# Reading the interface between a minibinder and a VapC toxin

The target, a type II toxin-antitoxin system VapC family toxin from Paenibacillus: MNDVLVFDASAILALLYQEPGHEVVSKYLNTHSGLSAVNLAEIIGKTQPTGLAPNQLLSYLQLLGVQIFDLNQDLAIQIGIMRMSAKPYGLSLGDLACMALGKQLACPVITADRAWKETDYGVEIILIRP

The starting binder, 80 residues long: GEEKREEIRKQIEELKKKVKELDEELEEVAEAWERAAESGDDSDSSSIFEKDFQIFKTLIQKIMSVLILIAELQKQLEEQ

Modelled complex:
């Protein structure tokens, strides 16, 4: 088992906004933490009403030990393949980017979205709340 | 009325000061962490990070809480 864990946008937002499950996120952020650049974009968009500058958000995530992973060609291909079966689960491109990264790194992904448990993409899913 | 709006404006200014104070605190902790890591107590860099993680988390969560409240108050000033 690798020490690396990949976080979904929902998990990071739960930590920042202290939503239910944020304690689980805090527990797992004490390991090597990954975040897809696609999920970073989602987080930036969702925090805009607070007036927090994107560069400051990135600085905060880096202080929390989060490494940002670019969307490369291999991930884009995997996301494309995954989209073929994603519609029944209501998964966004950001959701697929997160799971594709977890699969590429052979590590679990952490999310607030229970629908991910119904998927079969060959990646371990950790839920931050029941 | 206008007295209520003035109260909200005062609250926003106090909260902006709090964000600045918290941001300065965060910067000080980050600088102290960097100095400790450079001083040669490099038995384990992830161990040094863990010592400061809870402090970083706490300060960042406080900053976010205050920013969210400022945004809510600014919305109240607009109309409702």
């Amino acid at each position: 088992m690798n020490d690396v864990l990949v976080f979904d946008a929902s998990a990071i937002l739960a930590l920042l906004y202290q939503e239910p499950g944020h304690e689980v996120v805090s527990k797992y952020l004490n390991t090597h933490s990954g975040l897809s650049a696609v999920n970073l974009a989602e987080i930036i968009g969702k925090t805009q009403p607070t007036g927090l500058a994107p560069n400051q958000l990135l600085s905060y995530l880096q202080l929390l030990g989060v490494q940002i992973f670019d969307l490369n060609q291999d991930l884009a291909i995997q996301i494309g393949i995954m989209r073929m079966s994603a519609k029944p689960y209501g998964l966004s491109l950001g959701d697929l980017a997160c799971m594709a990264l977890g699969k590429q790194l052979a590590c679990p992904v952490i999310t607030a979205d229970r629908a991910w448990k119904e998927t079969d993409y060959g990646v371990e899913i950790i839920l931050i709340r029941p | 009325g206008e007295e209520k709006r003035e109260e909200i404006r005062k609250q926003i200014e106090e909260l902006k000061k709090k964000v600045k104070e918290l941001d300065e605190e965060l910067e000080e902790v980050a600088e102290a962490w960097e100095r400790a890591a450079e001083s040669g107590d490099d038995s384990d860099s992830s161990s040094i990070f863990e010592k400061d993680f809870q402090i970083f988390k706490t300060l960042i969560q406080k900053i976010m809480s205050v920013l969210i409240l400022i945004a809510e108050l600014q919305k109240q000033l607009e109309e409702q």

The site is a largely helical, hydrophobic patch of the target, running from L15, L16 and Y17 across to L52, Y60, L63 and L64, with polar Q18, S26 and Q56 nearby. The binder's second helix makes most of the contacts, helped by D23 and L26 on its first.

All structures and binding outcomes here are computed predictions, not experimental measurements. Each variant is built on the baseline, the best design up to that point, and compared with it.

## Around the target's L15, Q18 and L63

Is predicted binding better after A30→I and Q61→K? No, it's far worse, and the model cannot place the binder reliably. In the baseline, A30 on the first helix only grazes the target's L63. Q61, on the second, hydrogen-bonds to the backbone of the target's L15 and rests against its Q18. Lysine may be a poor stand-in for that neutral amide, but the bulkier isoleucine could also be responsible.

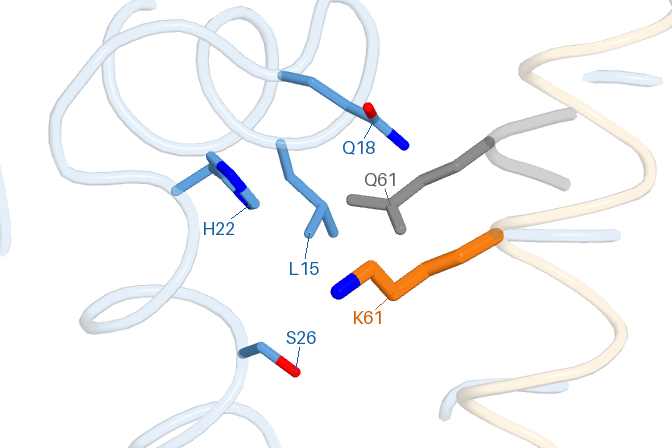
Q61→K near the target's L15, Q18, H22 and S26, with the old side chain gray, the new one orange and target residues blue. The close-ups each come from a single predicted structure, whose polar contacts are dashed; the text follows the consensus of the predictions, so the two can differ.

In the model, do F49→M and Q61→N tighten or loosen the complex? They loosen it greatly, leaving no dependable arrangement. The binder's F49, on the second helix, starts out just brushing the target's L63, L64 and G65. Asparagine keeps the amide of Q61 but is one carbon shorter, so it may fall short of the target's backbone. The two effects cannot be separated.

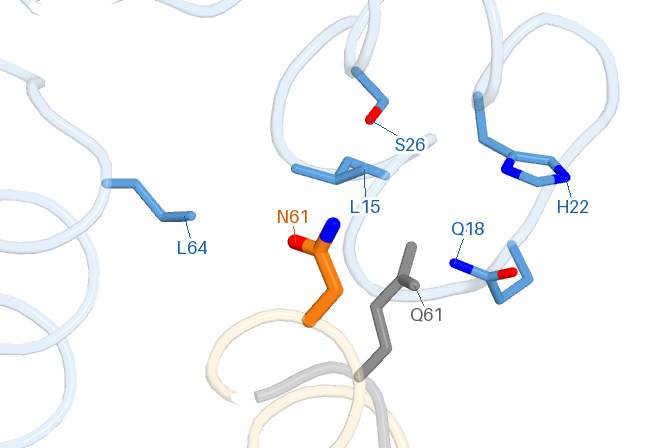
Q61→N beside the target's L15, Q18, H22 and S26.

Should we expect L26→D to boost binding? No, expect a steep decline, with no convincing docked structure. The binder's L26 lies against the target's Y60 and L63. Aspartate offers less nonpolar surface and a charge that is costly to take out of water, which probably explains why this one substitution does so much damage.

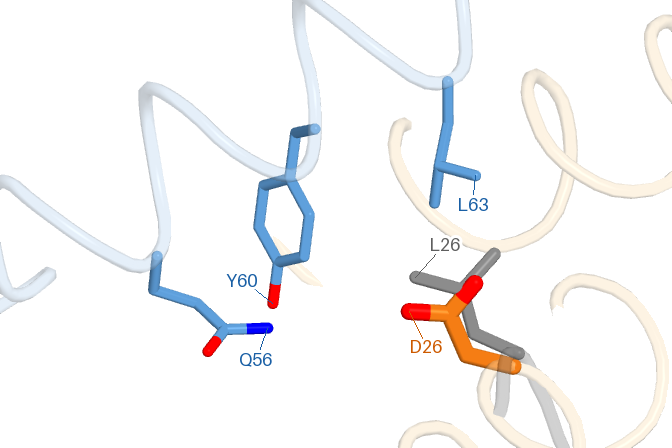
L26→D, laid onto the baseline's pose, with the target's Q56, Y60 and L63.

What's Q61→R likely to do to binding? Likely diminish it. Arginine only skims the target's L15, Q18, H22 and S26, without glutamine's backbone hydrogen bond, and the binder's K57 loses its bond to the target's S26. With position 61 changed alone, we have direct support for the idea that glutamine fits here better than a long, charged side chain.

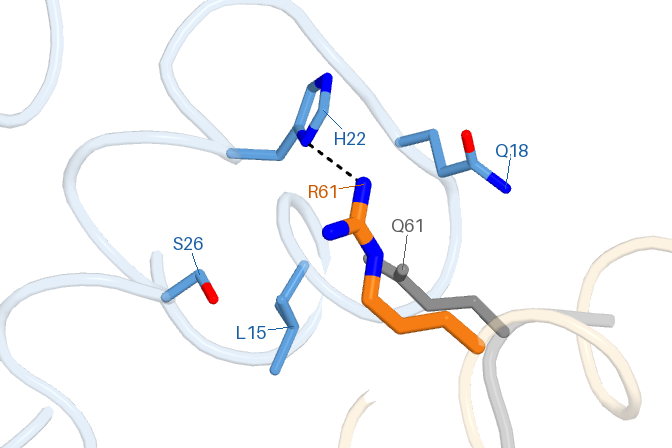
Q61→R among the target's L15, Q18, H22 and S26.

## Along the binder's second helix

Where does the variant with F56→Y and L67→I stand in predicted binding? Far behind the baseline, and its position on the target is uncertain. The binder's F56 normally meets the target's L63, while its L67 meets the target's L52. Tyrosine adds a hydroxyl to a greasy contact, and isoleucine branches closer to the backbone than leucine. Either could spoil a close fit.

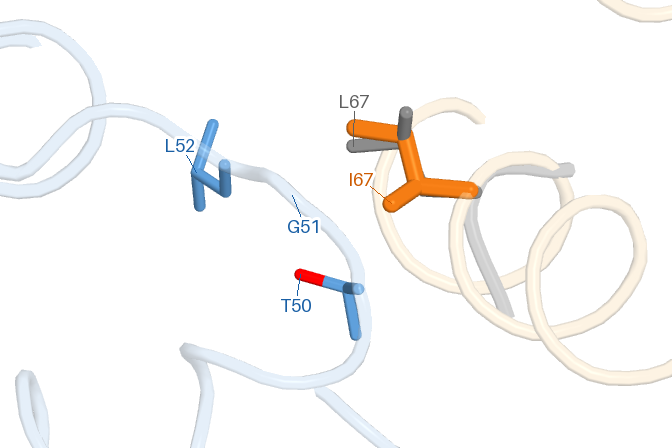
L67→I, overlaid on the baseline's pose, near the target's T50, G51 and L52.

Is modelled binding better after I60→E and I68→V? No, it's worse, and the binder sits differently. Its I60 nestles against the target's Y60 and L64 in the baseline, whereas glutamate finds no stable partner. Position 68 trades the target's Y17 for L15 and Q18. A charge facing the hydrophobic patch plausibly drives the shift, though the smaller valine may contribute.

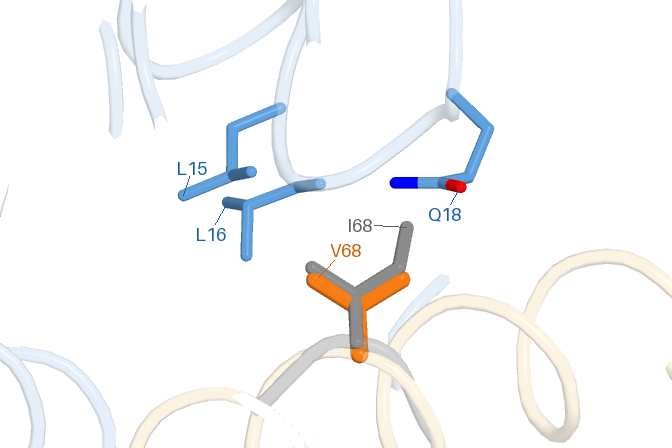
I68→V with the target's L15, L16 and Q18, the old binder laid onto the new pose.

Do F53→V and Q61→L tighten or loosen the computed complex? They loosen it sharply, and no trustworthy binding geometry emerges. The binder's F53 spans the target's L29, N30 and L64, a spread that valine is probably too small to cover. Leucine at 61, meanwhile, has no side-chain group that can hydrogen-bond. Both losses are plausible causes.

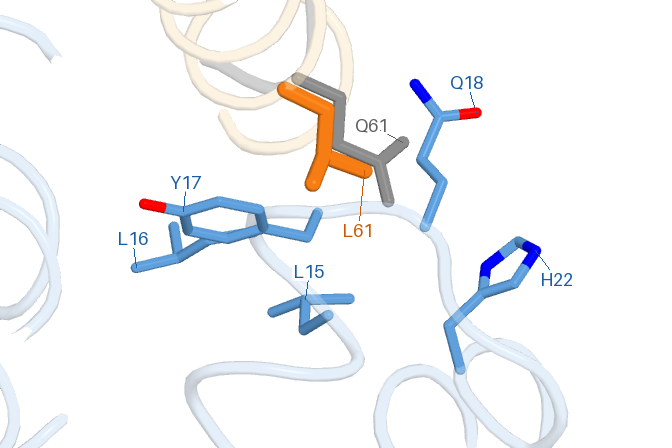
Q61→L, superimposed on the baseline's pose, near the target's L15, L16, Y17, Q18 and H22.

Should we expect M64→F to boost binding? Yes, a boost is likely. The binder's methionine touches the target's L16, Y17 and L52. Phenylalanine keeps all three and also reaches T47 and Y60, suggesting that a broad, rigid ring fills this hydrophobic space better than a flexible chain. Hydrogen bonds also appear from the binder's K57 to the target's S26 backbone, and from its Q61 to the target's H22. F64 joins the baseline.

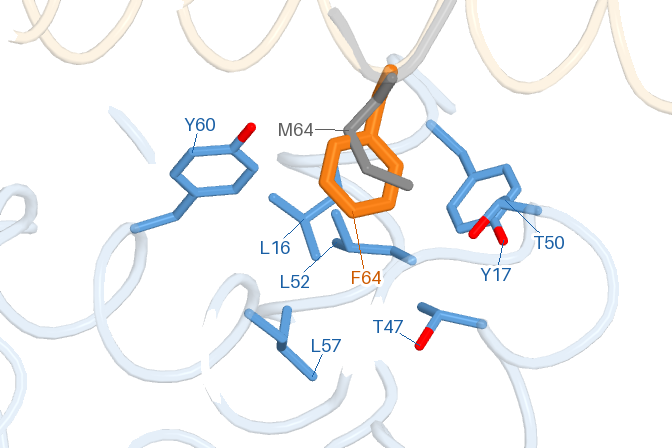
M64→F surrounded by the target's L16, Y17, T47, T50, L52, L57 and Y60.

## The first helix and the target's Y60

What's E21→A likely to do to binding? Likely nothing. Neither glutamate nor alanine at this first-helix position makes lasting contact with the target. The bond between the binder's Q61 and the target's H22 disappears without apparent cost, hinting that it matters little. The baseline keeps E21.

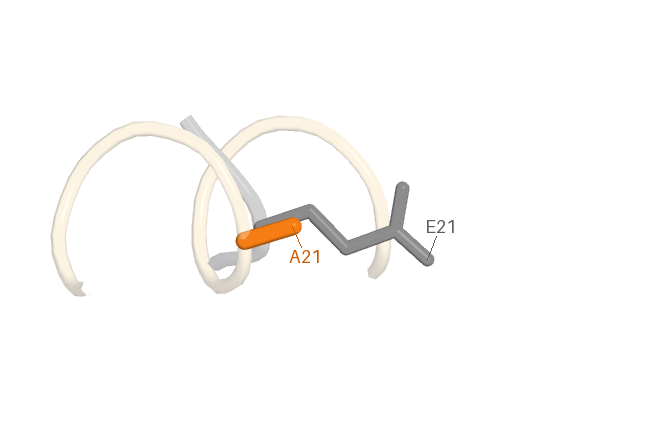
E21→A, with no target residue close enough to draw.

Where does the variant with D23→S and I60→V stand in predicted binding? Behind the baseline. The binder's D23 hydrogen-bonds to the target's Y60, which serine hardly reaches. Valine retains isoleucine's partners, the target's Y60 and L64, but with one carbon fewer, and the binder's F56 slips off the target's L63. Shortening two side chains around the same tyrosine may leave the fit too slack.

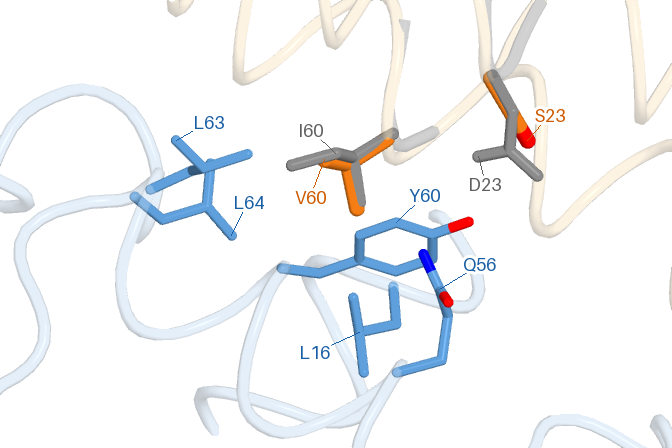
I60→V and D23→S with the target's L16, Q56, Y60, L63 and L64.

Is predicted binding better after I63→R and L67→M? No, it's much worse, and the model settles on no clear placement. These second-helix residues ordinarily make nonpolar contacts, I63 with the target's Y60 and L67 with its L52. Arginine's size and charge make it the likelier culprit, but methionine also changes the shape of a contact and cannot be cleared.

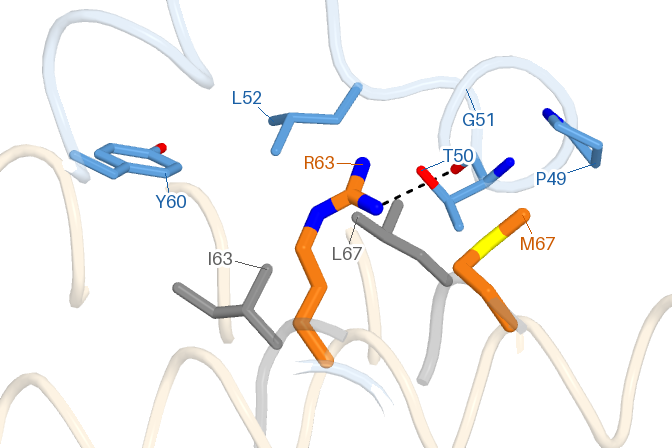
I63→R and L67→M near the target's P49, T50, G51, L52 and Y60.

## The flanks of the site

In the model, do K57→L and Q74→F tighten or loosen the complex? They tighten it. On the binder's second helix, K57 bonds to the target's S26 backbone and lies against its S26, L29 and L64. Leucine gives up that bond and settles against the target's L15 and L64. Farther along, Q74 has no regular partner, while phenylalanine lightly touches the target's P49 and T50, and the binder's A71 now packs against both.

The binder also loses its F53 contact with the target's N30, and hydrogen bonds from Q61 to the target's H22 and from S65 to the target's Q18. The new nonpolar contacts seem to outweigh these losses, though neither substitution can be credited alone. Both enter the baseline.

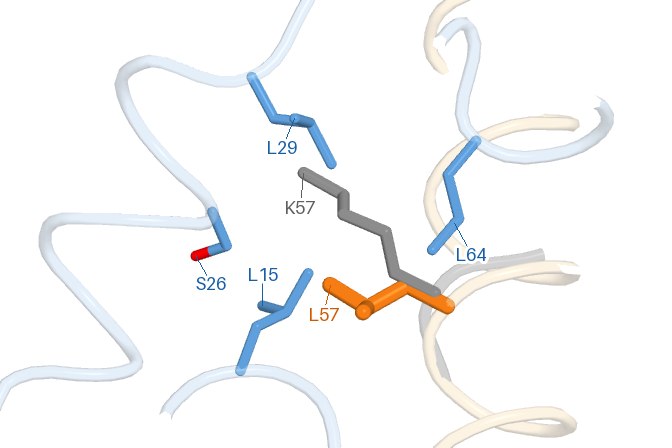
K57→L among the target's L15, S26, L29 and L64.

Should we expect F56→G and L67→Q to boost binding? No, expect a decline. Glycine removes the binder's contact with the target's L63 and tends to destabilize helices. Glutamine keeps the target's L52 but drops its T50. The binder's F64 also leaves the target's Y60, and its A71 leaves the target's P49. Contacts gained elsewhere, including a restored bond from the binder's S65 to the target's Q18, apparently do not make up for the lost hydrophobic packing.

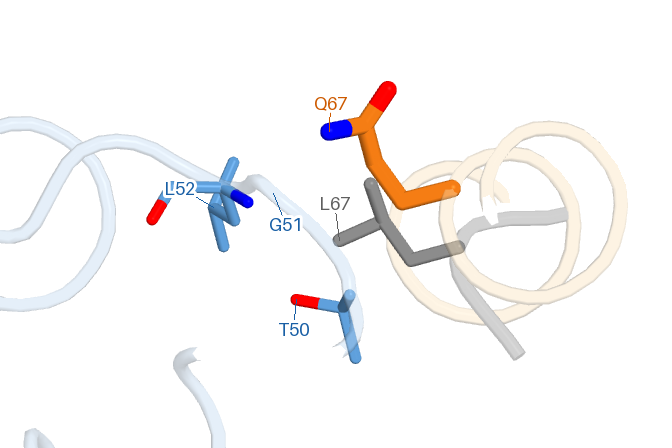
L67→Q next to the target's T50, G51 and L52.

## Outlying positions and the polar rim

What's Q11→A likely to do to binding? Likely diminish it. This first-helix position has no steady contact with the target in either form, yet the binder's A71 comes away from the target's P49 and T50. That loss may matter, but the contacts do not explain how the substitution causes it.

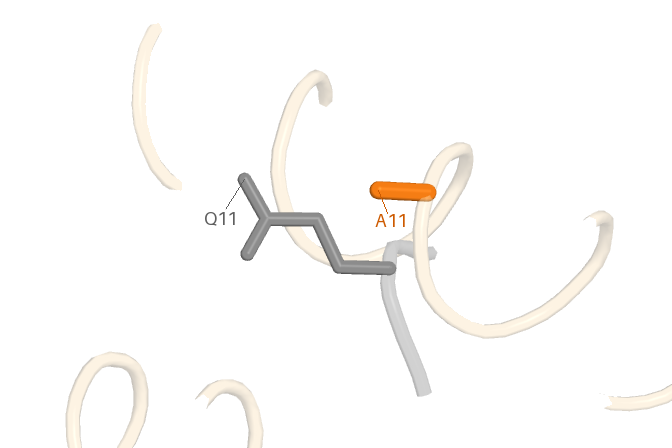
Q11→A, with no target residue within drawing range.

Where does the variant with E13→G and E50→A stand in predicted binding? About level with the baseline. The binder's E13, on the first helix, and E50, on the second, do not engage the target, and neither do their replacements. That probably explains why two negative charges can go unmissed. The baseline stays as it is.

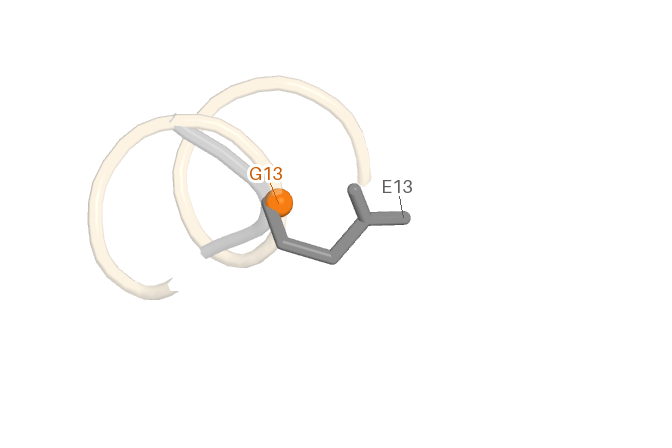
E13→G, too far from the target for any of its residues to be drawn.

Is modelled binding better after D23→N and E50→A? Not better, but essentially unchanged, so neither is carried forward. Asparagine preserves the binder's hydrogen bond and packing with the target's Y60, while losing the bond to its Q56. Position 50 again stays out of contact. This suggests that reaching the tyrosine matters more at position 23 than carrying a charge.

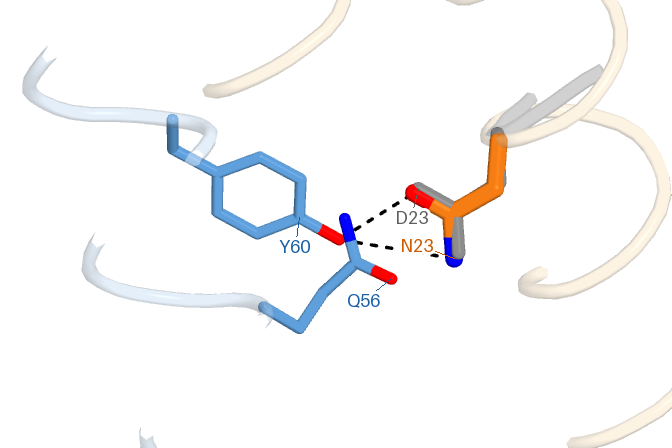
D23→N beside the target's Q56 and Y60.

## What this target wants

The best design carries K57→L, M64→F and Q74→F. It is predicted to bind far better than the starting binder, with a confidently modelled interface.

Its sequence: GEEKREEIRKQIEELKKKVKELDEELEEVAEAWERAAESGDDSDSSSIFEKDFQIFLTLIQKIFSVLILIAELFKQLEEQ

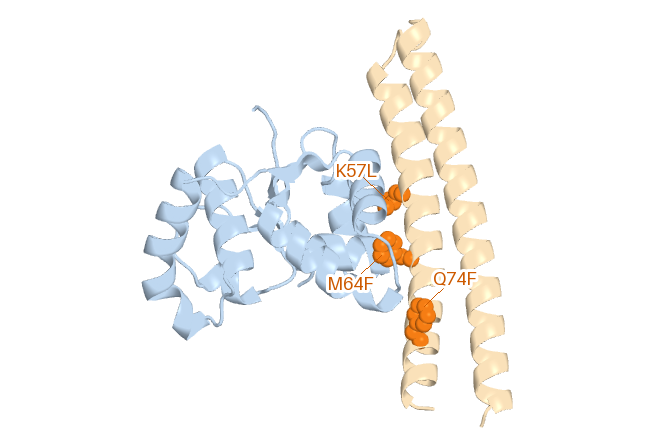
The final complex, with the target pale blue, the binder pale orange and side chains that differ from the start as orange spheres.

The predictions favor a broad hydrophobic face on the binder. Phenylalanine at 64, against the target's L16, Y17, L52 and Y60, is the one gain traced to a single substitution. Leucine at 26 covers the target's Y60 and L63. The binder's F53, F56, I60, I63, L67 and I68 extend that face, although they are tested only in paired substitutions. Its L57 and F74 are favored together, with A71 meeting the target's P49 and T50.

Among the binder's polar positions, the predictions favor glutamine at 61 for the target's L15 backbone, and aspartate or asparagine at 23 for the target's Y60. They argue against adding charge to the hydrophobic face, shrinking its side chains or replacing Q61. The binder's positions 13, 21 and 50 tolerate the changes tried, but its Q11 warns that even a residue away from the interface can affect predicted binding.